Designing a Nanobody Against a Pedobacter Acyl Dehydratase

The target was an acyl dehydratase from Pedobacter, possibly a single domain of it: MVIINSFEEYKAFLGSEIGASQWHKIEQNQIDKFADATLDFQWIHTDPEKAKNSSPFGSTIAHGYLTLSLIPYLWKQIADIQNVKMEVNYGIESFKFNKPVLVNDEVQLRAKLIAICDLRGITKVVIEANLDIKGQTKTAYTGNVVFLYHFK

The starting binder was a 122-residue nanobody: QVQLQESGGGLVQAGGSLRLSCAAAGRTSSISATGWFRQAPGKEREFVGTMMGIWDSTYYADSVKGRFIISRDNAKNTVYLQMNSLKPEDTAVYYCAATKDMFTPREEFTYWGQGTQVTVSS

The predicted pose of the binder on its target:
Amino acid sequence: MVIINSFEEYKAFLGSEIGASQWHKIEQNQIDKFADATLDFQWIHTDPEKAKNSSPFGSTIAHGYLTLSLIPYLWKQIADIQNVKMEVNYGIESFKFNKPVLVNDEVQLRAKLIAICDLRGITKVVIEANLDIKGQTKTAYTGNVVFLYHFK
Amino acid sequence: QVQLQESGGGLVQAGGSLRLSCAAAGRTSSISATGWFRQAPGKEREFVGTMMGIWDSTYYADSVKGRFIISRDNAKNTVYLQMNSLKPEDTAVYYCAATKDMFTPREEFTYWGQGTQVTVSS
Repeated sequence: MVIINSFEEYKAFLGSEIGASQWHKIEQNQIDKFADATLDFQWIHTDPEKAKNSSPFGSTIAHGYLTLSLIPYLWKQIADIQNVKMEVNYGIESFKFNKPVLVNDEVQLRAKLIAICDLRGITKVVIEANLDIKGQTKTAYTGNVVFLYHFK
Repeated sequence: QVQLQESGGGLVQAGGSLRLSCAAAGRTSSISATGWFRQAPGKEREFVGTMMGIWDSTYYADSVKGRFIISRDNAKNTVYLQMNSLKPEDTAVYYCAATKDMFTPREEFTYWGQGTQVTVSS
């Protein structure tokens, strides 16, 4: 985990990978809770018996947006941004899902700083996010997330 | 709108290899997944594996994992099943099937071939 105390320390990573999260196992209970929260109850996500017997994947799969929604959690395992008054999940850009994440797959976020600027005292960063699936070469997704920070 | 034809079946000794082909014709751009299935005499048809077209990814039944490999050639509109380390238990009629909607239960795939016989002698 990398500790970043200021705009200047953050900027030092520009063009570089900041780090990778720990592996996170996506379990059926988490998928079911996301289905409840988003009202997406499609059988491919929420019916393990049917998915085992009839799914083209051989199991249930996570919602694509569940895997995207984990970014703030996984990002906190990569970087600890200190001396902030405010932090905002501001945007998502150029995001492509490359393959499904199956139940009980383990995923890891890799994060690269591709842009940073100061907008009248607000720091804007663009992070290239790649989600790896353990034992596989193709990522679950590639895309950009935008965070805003107000340093103290 | 889509016709599927399997080929490459035959007689092979245990431990041998065969490659099956599933040639697709018609409105093939609408196919999102192609699956392989097999049916032994007196048994229900069982899932072998799937190729997911938009993700170019494969999934296999436990009984064939590590021995069977699904691949495709988009220029020929053909999906292959490479069967290695064949066992007498692999003896069956092998079918390919395809669907426009990859979230369709695999027994409800829309397009089916006629099947090709694979016989594995001990």

The target site combined helical residues (Trp43, Ile44, Lys50, Asn53 and Ser54) with loop residues (Gln42, Ser55 to Phe57, Ile61, Phe97 to Pro100, and Lys138). Numbering runs sequentially along each chain, without an antibody scheme. Every structure and verdict here was computed, and no affinity was measured. The starting nanobody, which could not be placed reliably on the target, served as the first lead.

The first design combined Met52Leu, Trp55Tyr and Asp56Trp in the binder's CDR2 loop and was disfavored by the calculation. The mutations shrank one aromatic side chain, added another and removed a charge. Neither version had a dependable pose, so contacts could not explain the result.

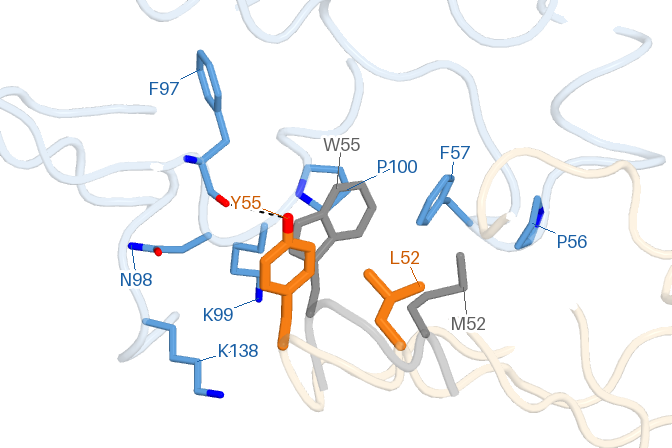
Trp55Tyr and Met52Leu near target Pro56, Phe57, Phe97 to Pro100 and Lys138, with old side chains gray, new ones orange and target residues blue. Dashes in these pictures mark polar contacts in a single prediction; the description keeps to bonds found in a majority of the models.

With Arg106Gly in CDR3, predicted affinity was lower. Glycine removes a long, positive side chain and loosens the backbone, but the pose remained too uncertain to say whether either mattered.

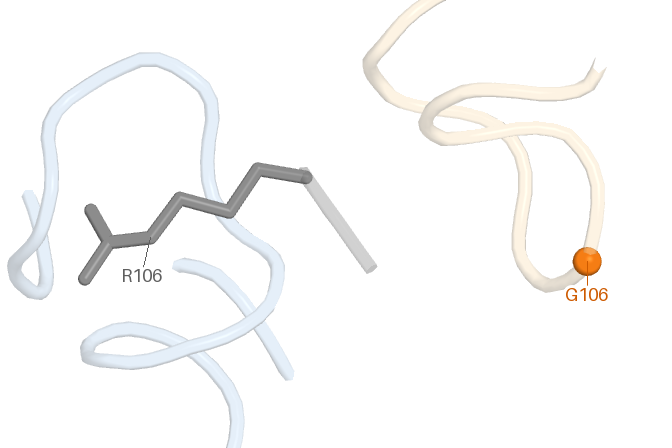
Arg106Gly, with the old binder laid onto the new pose and no target residue close enough to be drawn.

Ser57Glu in CDR2 was strongly favored by the calculation and became the current lead. A defined complex appeared, in which the glutamate lay against target Lys99 and formed salt bridges with both Lys99 and Lys138. Serine is short and neutral, so the gain probably came from a negative charge able to reach both lysines.

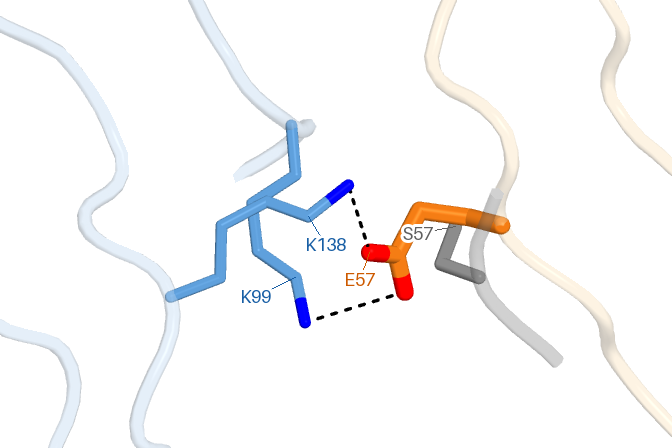
Ser57Glu beside target Lys99 and Lys138.

Arg106Glu gave a much lower predicted affinity, and the pose became unreliable. The arginine had hydrogen bonded to the backbone of target Asn53 and Ser55, while resting against target Ser54 and sharing a main-chain hydrogen bond with it. Glutamate cannot donate hydrogen bonds to backbone carbonyls and may have been repelled by them.

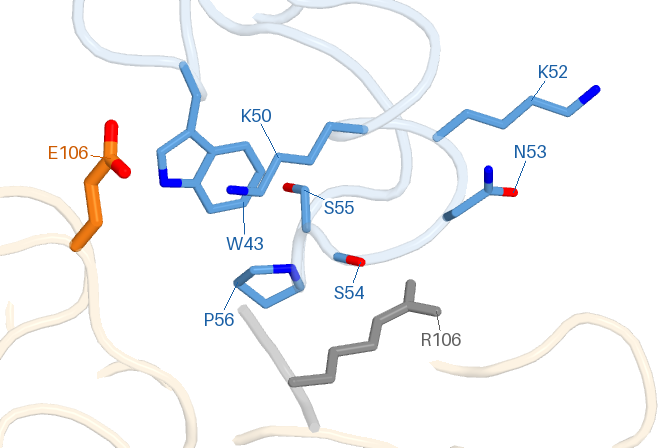
Arg106Glu laid onto the earlier pose, near target Trp43, Lys50 and Lys52 to Pro56.

The calculation strongly disfavored Met52Leu with Glu57Asp. The binder's methionine had touched target Pro56 and Phe57, and its glutamate had bridged the lysines, but the variant had no settled placement. Leucine's branching or aspartate's shorter reach could have been responsible.

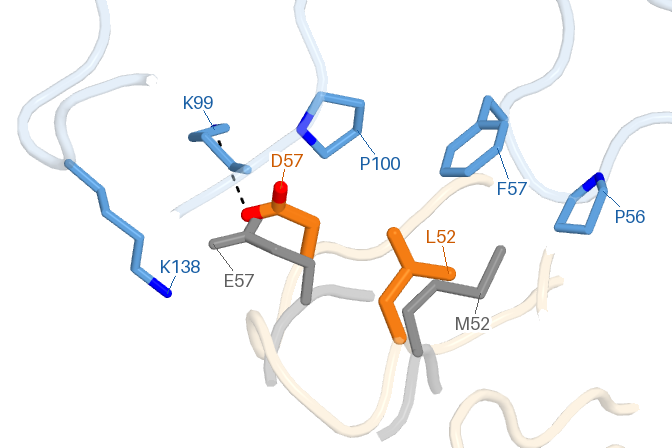
Glu57Asp and Met52Leu near target Pro56, Phe57, Lys99, Pro100 and Lys138.

A design carrying Glu57Asp, Thr104Val and Glu107Asn was also strongly disfavored and lost the defined pose. Besides shortening the acid at the lysines, it altered two CDR3 residues: Thr104, which had grazed target Trp43 and Ser54, and Glu107, which had hydrogen bonded to that serine. Their effects could not be separated.

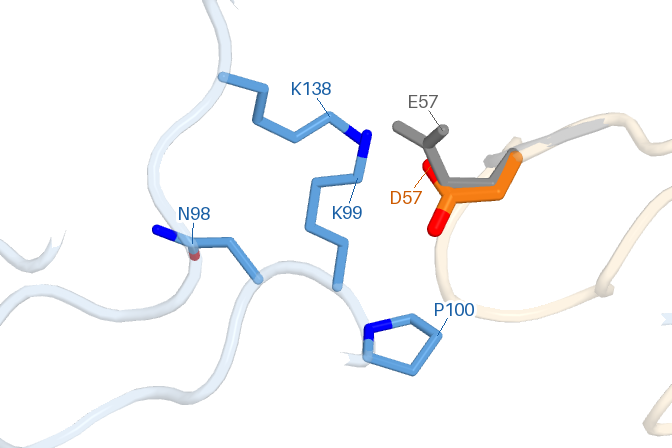
Glu57Asp laid onto the earlier pose, near target Asn98 to Pro100 and Lys138.

For Met52Ile, Trp55Phe and Glu57Asp together, predicted affinity was lower. Here a pose survived, and the aspartate kept the salt bridge to target Lys99 but missed Lys138, as its shorter length would suggest. Phenylalanine preserved the tryptophan's contacts with target Asn98 to Pro100 and its backbone hydrogen bond to Lys138, but no longer reached Phe57. Isoleucine kept target Phe57 and lost Pro56. New contacts elsewhere apparently did not compensate.

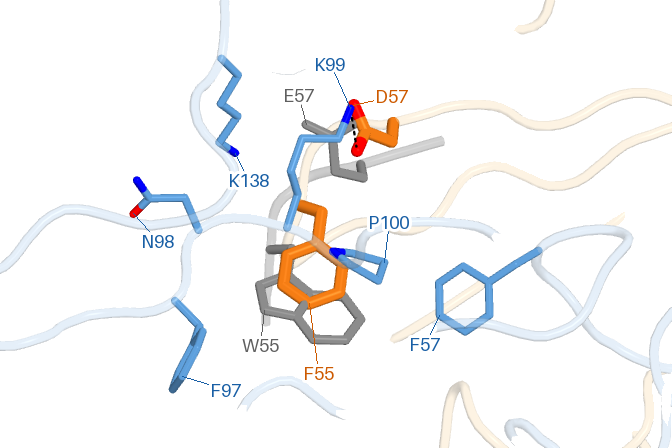
Trp55Phe and Glu57Asp near target Phe57, Phe97 to Pro100 and Lys138.

Pairing Trp55Val with Glu107Gln lowered predicted affinity sharply and left the placement uncertain. A small valine probably could not span the surface that tryptophan had covered, from target Phe57 to Pro100. However, glutamine also neutralized the binder's hydrogen-bonding partner for target Ser54, so the blame remained shared.

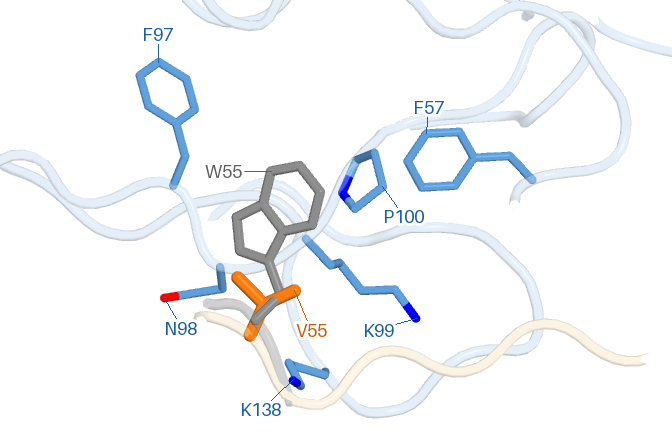
Trp55Val laid onto the earlier pose, near target Phe57, Phe97 to Pro100 and Lys138.

Tyr59Arg in CDR2 was heavily disfavored by the calculation. The tyrosine had rested against target Pro56 and Phe57, and with arginine no convincing complex formed. These nonpolar rings seem to suit an aromatic partner better than a flexible, charged one.

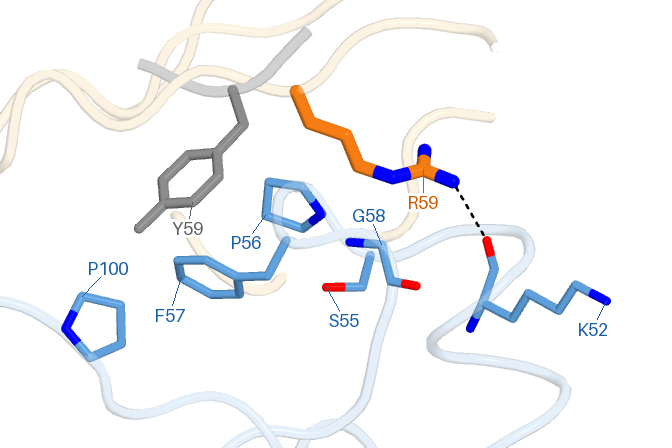
Tyr59Arg near target Lys52, Ser55 to Gly58 and Pro100.

The combination of Met52Ile, Lys100Asn and Arg106His had higher predicted affinity and became the current lead. Histidine kept the arginine's interactions with target Asn53 and Ser54, though not the bond to Ser55. Isoleucine retained only target Phe57, and binder position 100 made no persistent contact before or after. Elsewhere, binder Thr50 and Phe109 gained contacts with target Pro56, Tyr59 traded Pro56 for target Leu102, and Phe103 lost target Ile61. The mutated residues gained no partners themselves, so the benefit may have been indirect, and no one mutation could be credited.

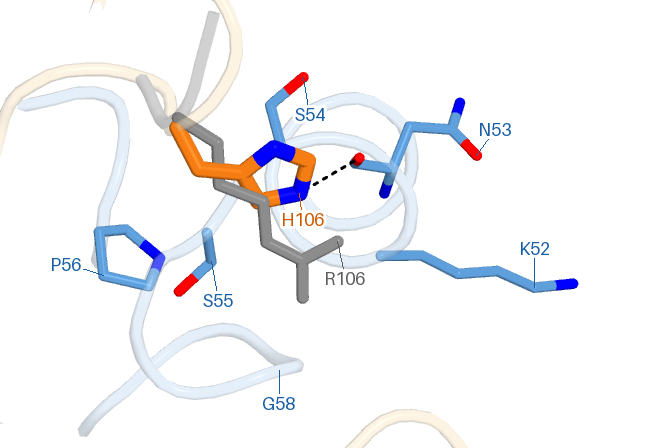
Arg106His near target Lys52 to Pro56 and Gly58.

Met102Arg with Phe103Lys in CDR3 was strongly disfavored, leaving no trustworthy pose. The methionine had only brushed target Pro56 and Phe57, whereas the phenylalanine had nestled against Ile44 and Phe57 and hydrogen bonded through its backbone to Trp43. Two positive charges were probably a poor match for this hydrophobic patch.

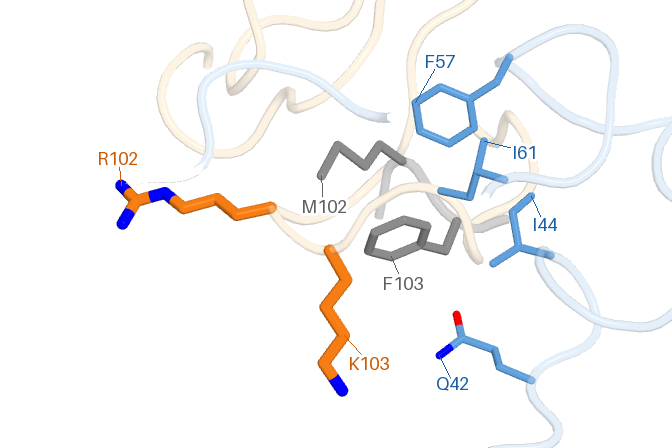
Phe103Lys and Met102Arg laid onto the earlier pose, near target Gln42, Ile44, Phe57 and Ile61.

Predicted affinity fell steeply with Ile52Val, Tyr59Val and Pro105Leu, and the binder again lacked a clear position. Both valines shrank side chains that had touched target Phe57, while leucine replaced a rigid proline lying against target Trp43. Lost packing, a looser CDR3 or both could account for this.

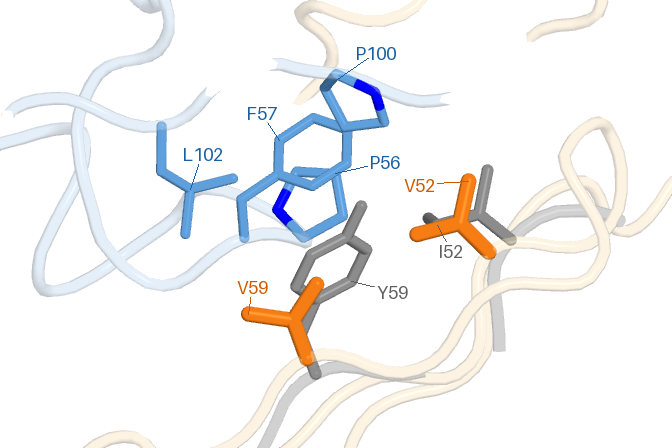
Tyr59Val and Ile52Val near target Pro56, Phe57, Pro100 and Leu102.

The calculation disfavored Met102Pro. Like the methionine, proline only skimmed target Pro56 and Phe57. Binder Phe109 lost its contact with Pro56, while His106 gained a hydrogen bond to the backbone of target Ser54, suggesting that proline had subtly reshaped CDR3.

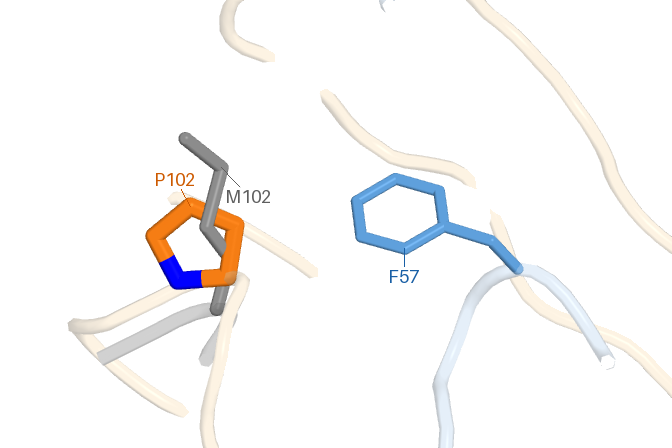
Met102Pro near target Phe57.

Ile54Val in CDR2 with Phe109Tyr in CDR3 was favored and became the current lead. Neither new residue made a lasting target contact, although the phenylalanine had touched Pro56. Instead, binder Phe47, in the framework, and Tyr59 now met target Pro56, and Phe103 regained target Ile61. Hydrogen bonds from binder Thr50 and His106 to the backbone of target Pro56 and Asn53 disappeared, as did the Tyr59 contact with target Leu102. Better seating of the aromatic rings may have outweighed these losses.

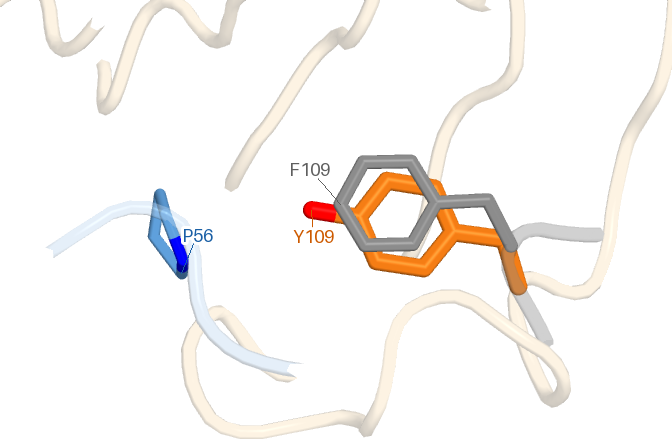
Phe109Tyr near target Pro56.

Ile52Leu, Phe103Ile and Thr104Ala together gave lower predicted affinity. Leucine still touched target Phe57, and alanine, like threonine, only grazed Trp43 and Ser54. Binder Phe103 had contacted target Gln42, Ile44, Phe57 and Ile61 and made a backbone hydrogen bond to Trp43, but isoleucine retained only Gln42. Binder Trp55 also lost target Phe57.

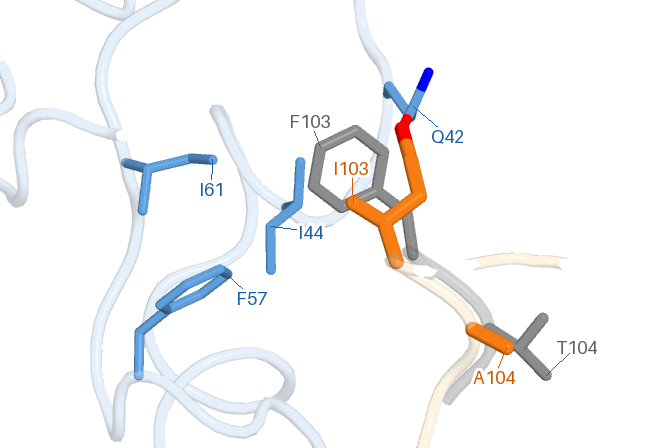
Phe103Ile and Thr104Ala near target Gln42, Ile44, Phe57 and Ile61.

With just Ile52Leu and Phe103Ile, predicted affinity was far below that of the current lead, and the pose was no longer dependable. The comparison suggested that Thr104Ala had softened the loss in the preceding design, although its marginal contacts did not show why.

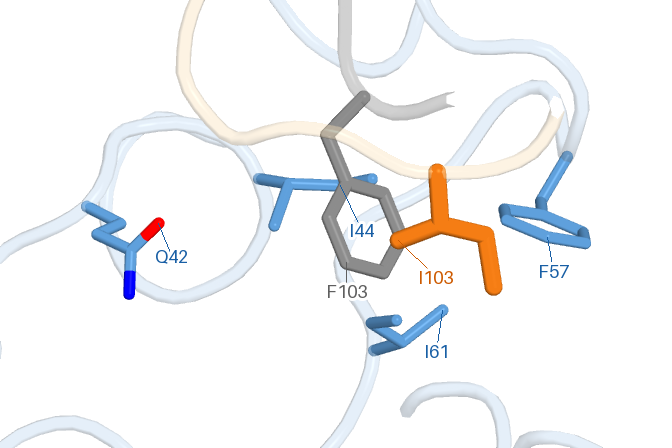
Phe103Ile near target Gln42, Ile44, Phe57 and Ile61.

Phe103Ile alone was strongly disfavored by the calculation and was sufficient to lose the pose. Isoleucine is also hydrophobic, so the patch around target Ile44, Phe57 and Ile61 probably needed the size and flat shape of the ring.

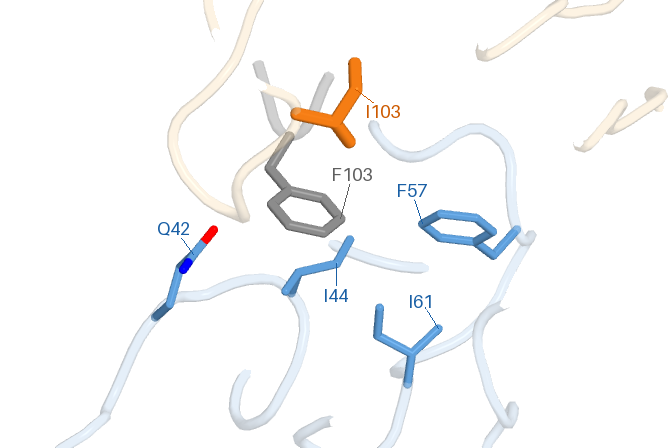
Phe103Ile laid onto the earlier pose, near target Gln42, Ile44, Phe57 and Ile61.

The best design overall carried Met52Ile, Ile54Val, Ser57Glu, Lys100Asn, Arg106His and Phe109Tyr. It was strongly favored over the starting nanobody, with moderate confidence in its predicted interface.

Its sequence was: QVQLQESGGGLVQAGGSLRLSCAAAGRTSSISATGWFRQAPGKEREFVGTMIGVWDETYYADSVKGRFIISRDNAKNTVYLQMNSLKPEDTAVYYCAATNDMFTPHEEYTYWGQGTQVTVSS

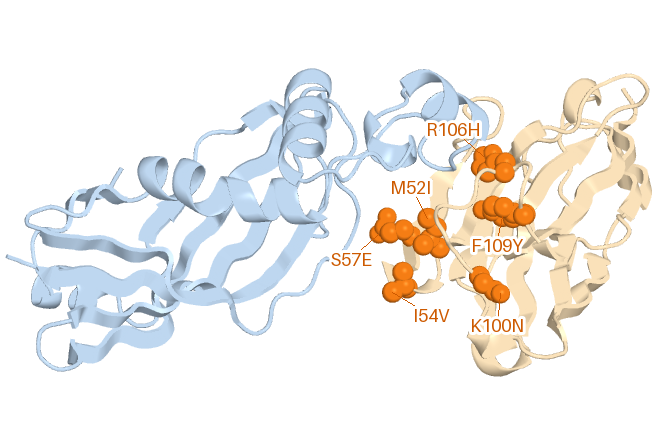
The whole final complex, with the target pale blue, the binder pale orange and side chains that differ from the start as orange spheres.

For this target, the predictions favored a glutamate at binder position 57, long enough to bridge target Lys99 and Lys138, together with aromatic coverage of the nonpolar surface. Binder Phe103 covered target Ile44, Phe57 and Ile61, Tyr59 met Pro56, Phe57 and Pro100, and Trp55 spanned Phe57 and Asn98 to Pro100. Binder Phe47, Thr50 and Ile52 completed the packing around target Pro56 and Phe57, and Pro105 lay against target Trp43 and Lys50. Near target Ser54, the favored designs had histidine or arginine at binder position 106 and glutamate at 107.

Single mutations argued against glutamate or glycine at binder position 106, arginine at 59, proline at 102 and isoleucine at 103. Aspartate at 57, leucine at 52 and smaller side chains at 55 also appeared only in disfavored designs, but always with other mutations, so the case against them was less certain.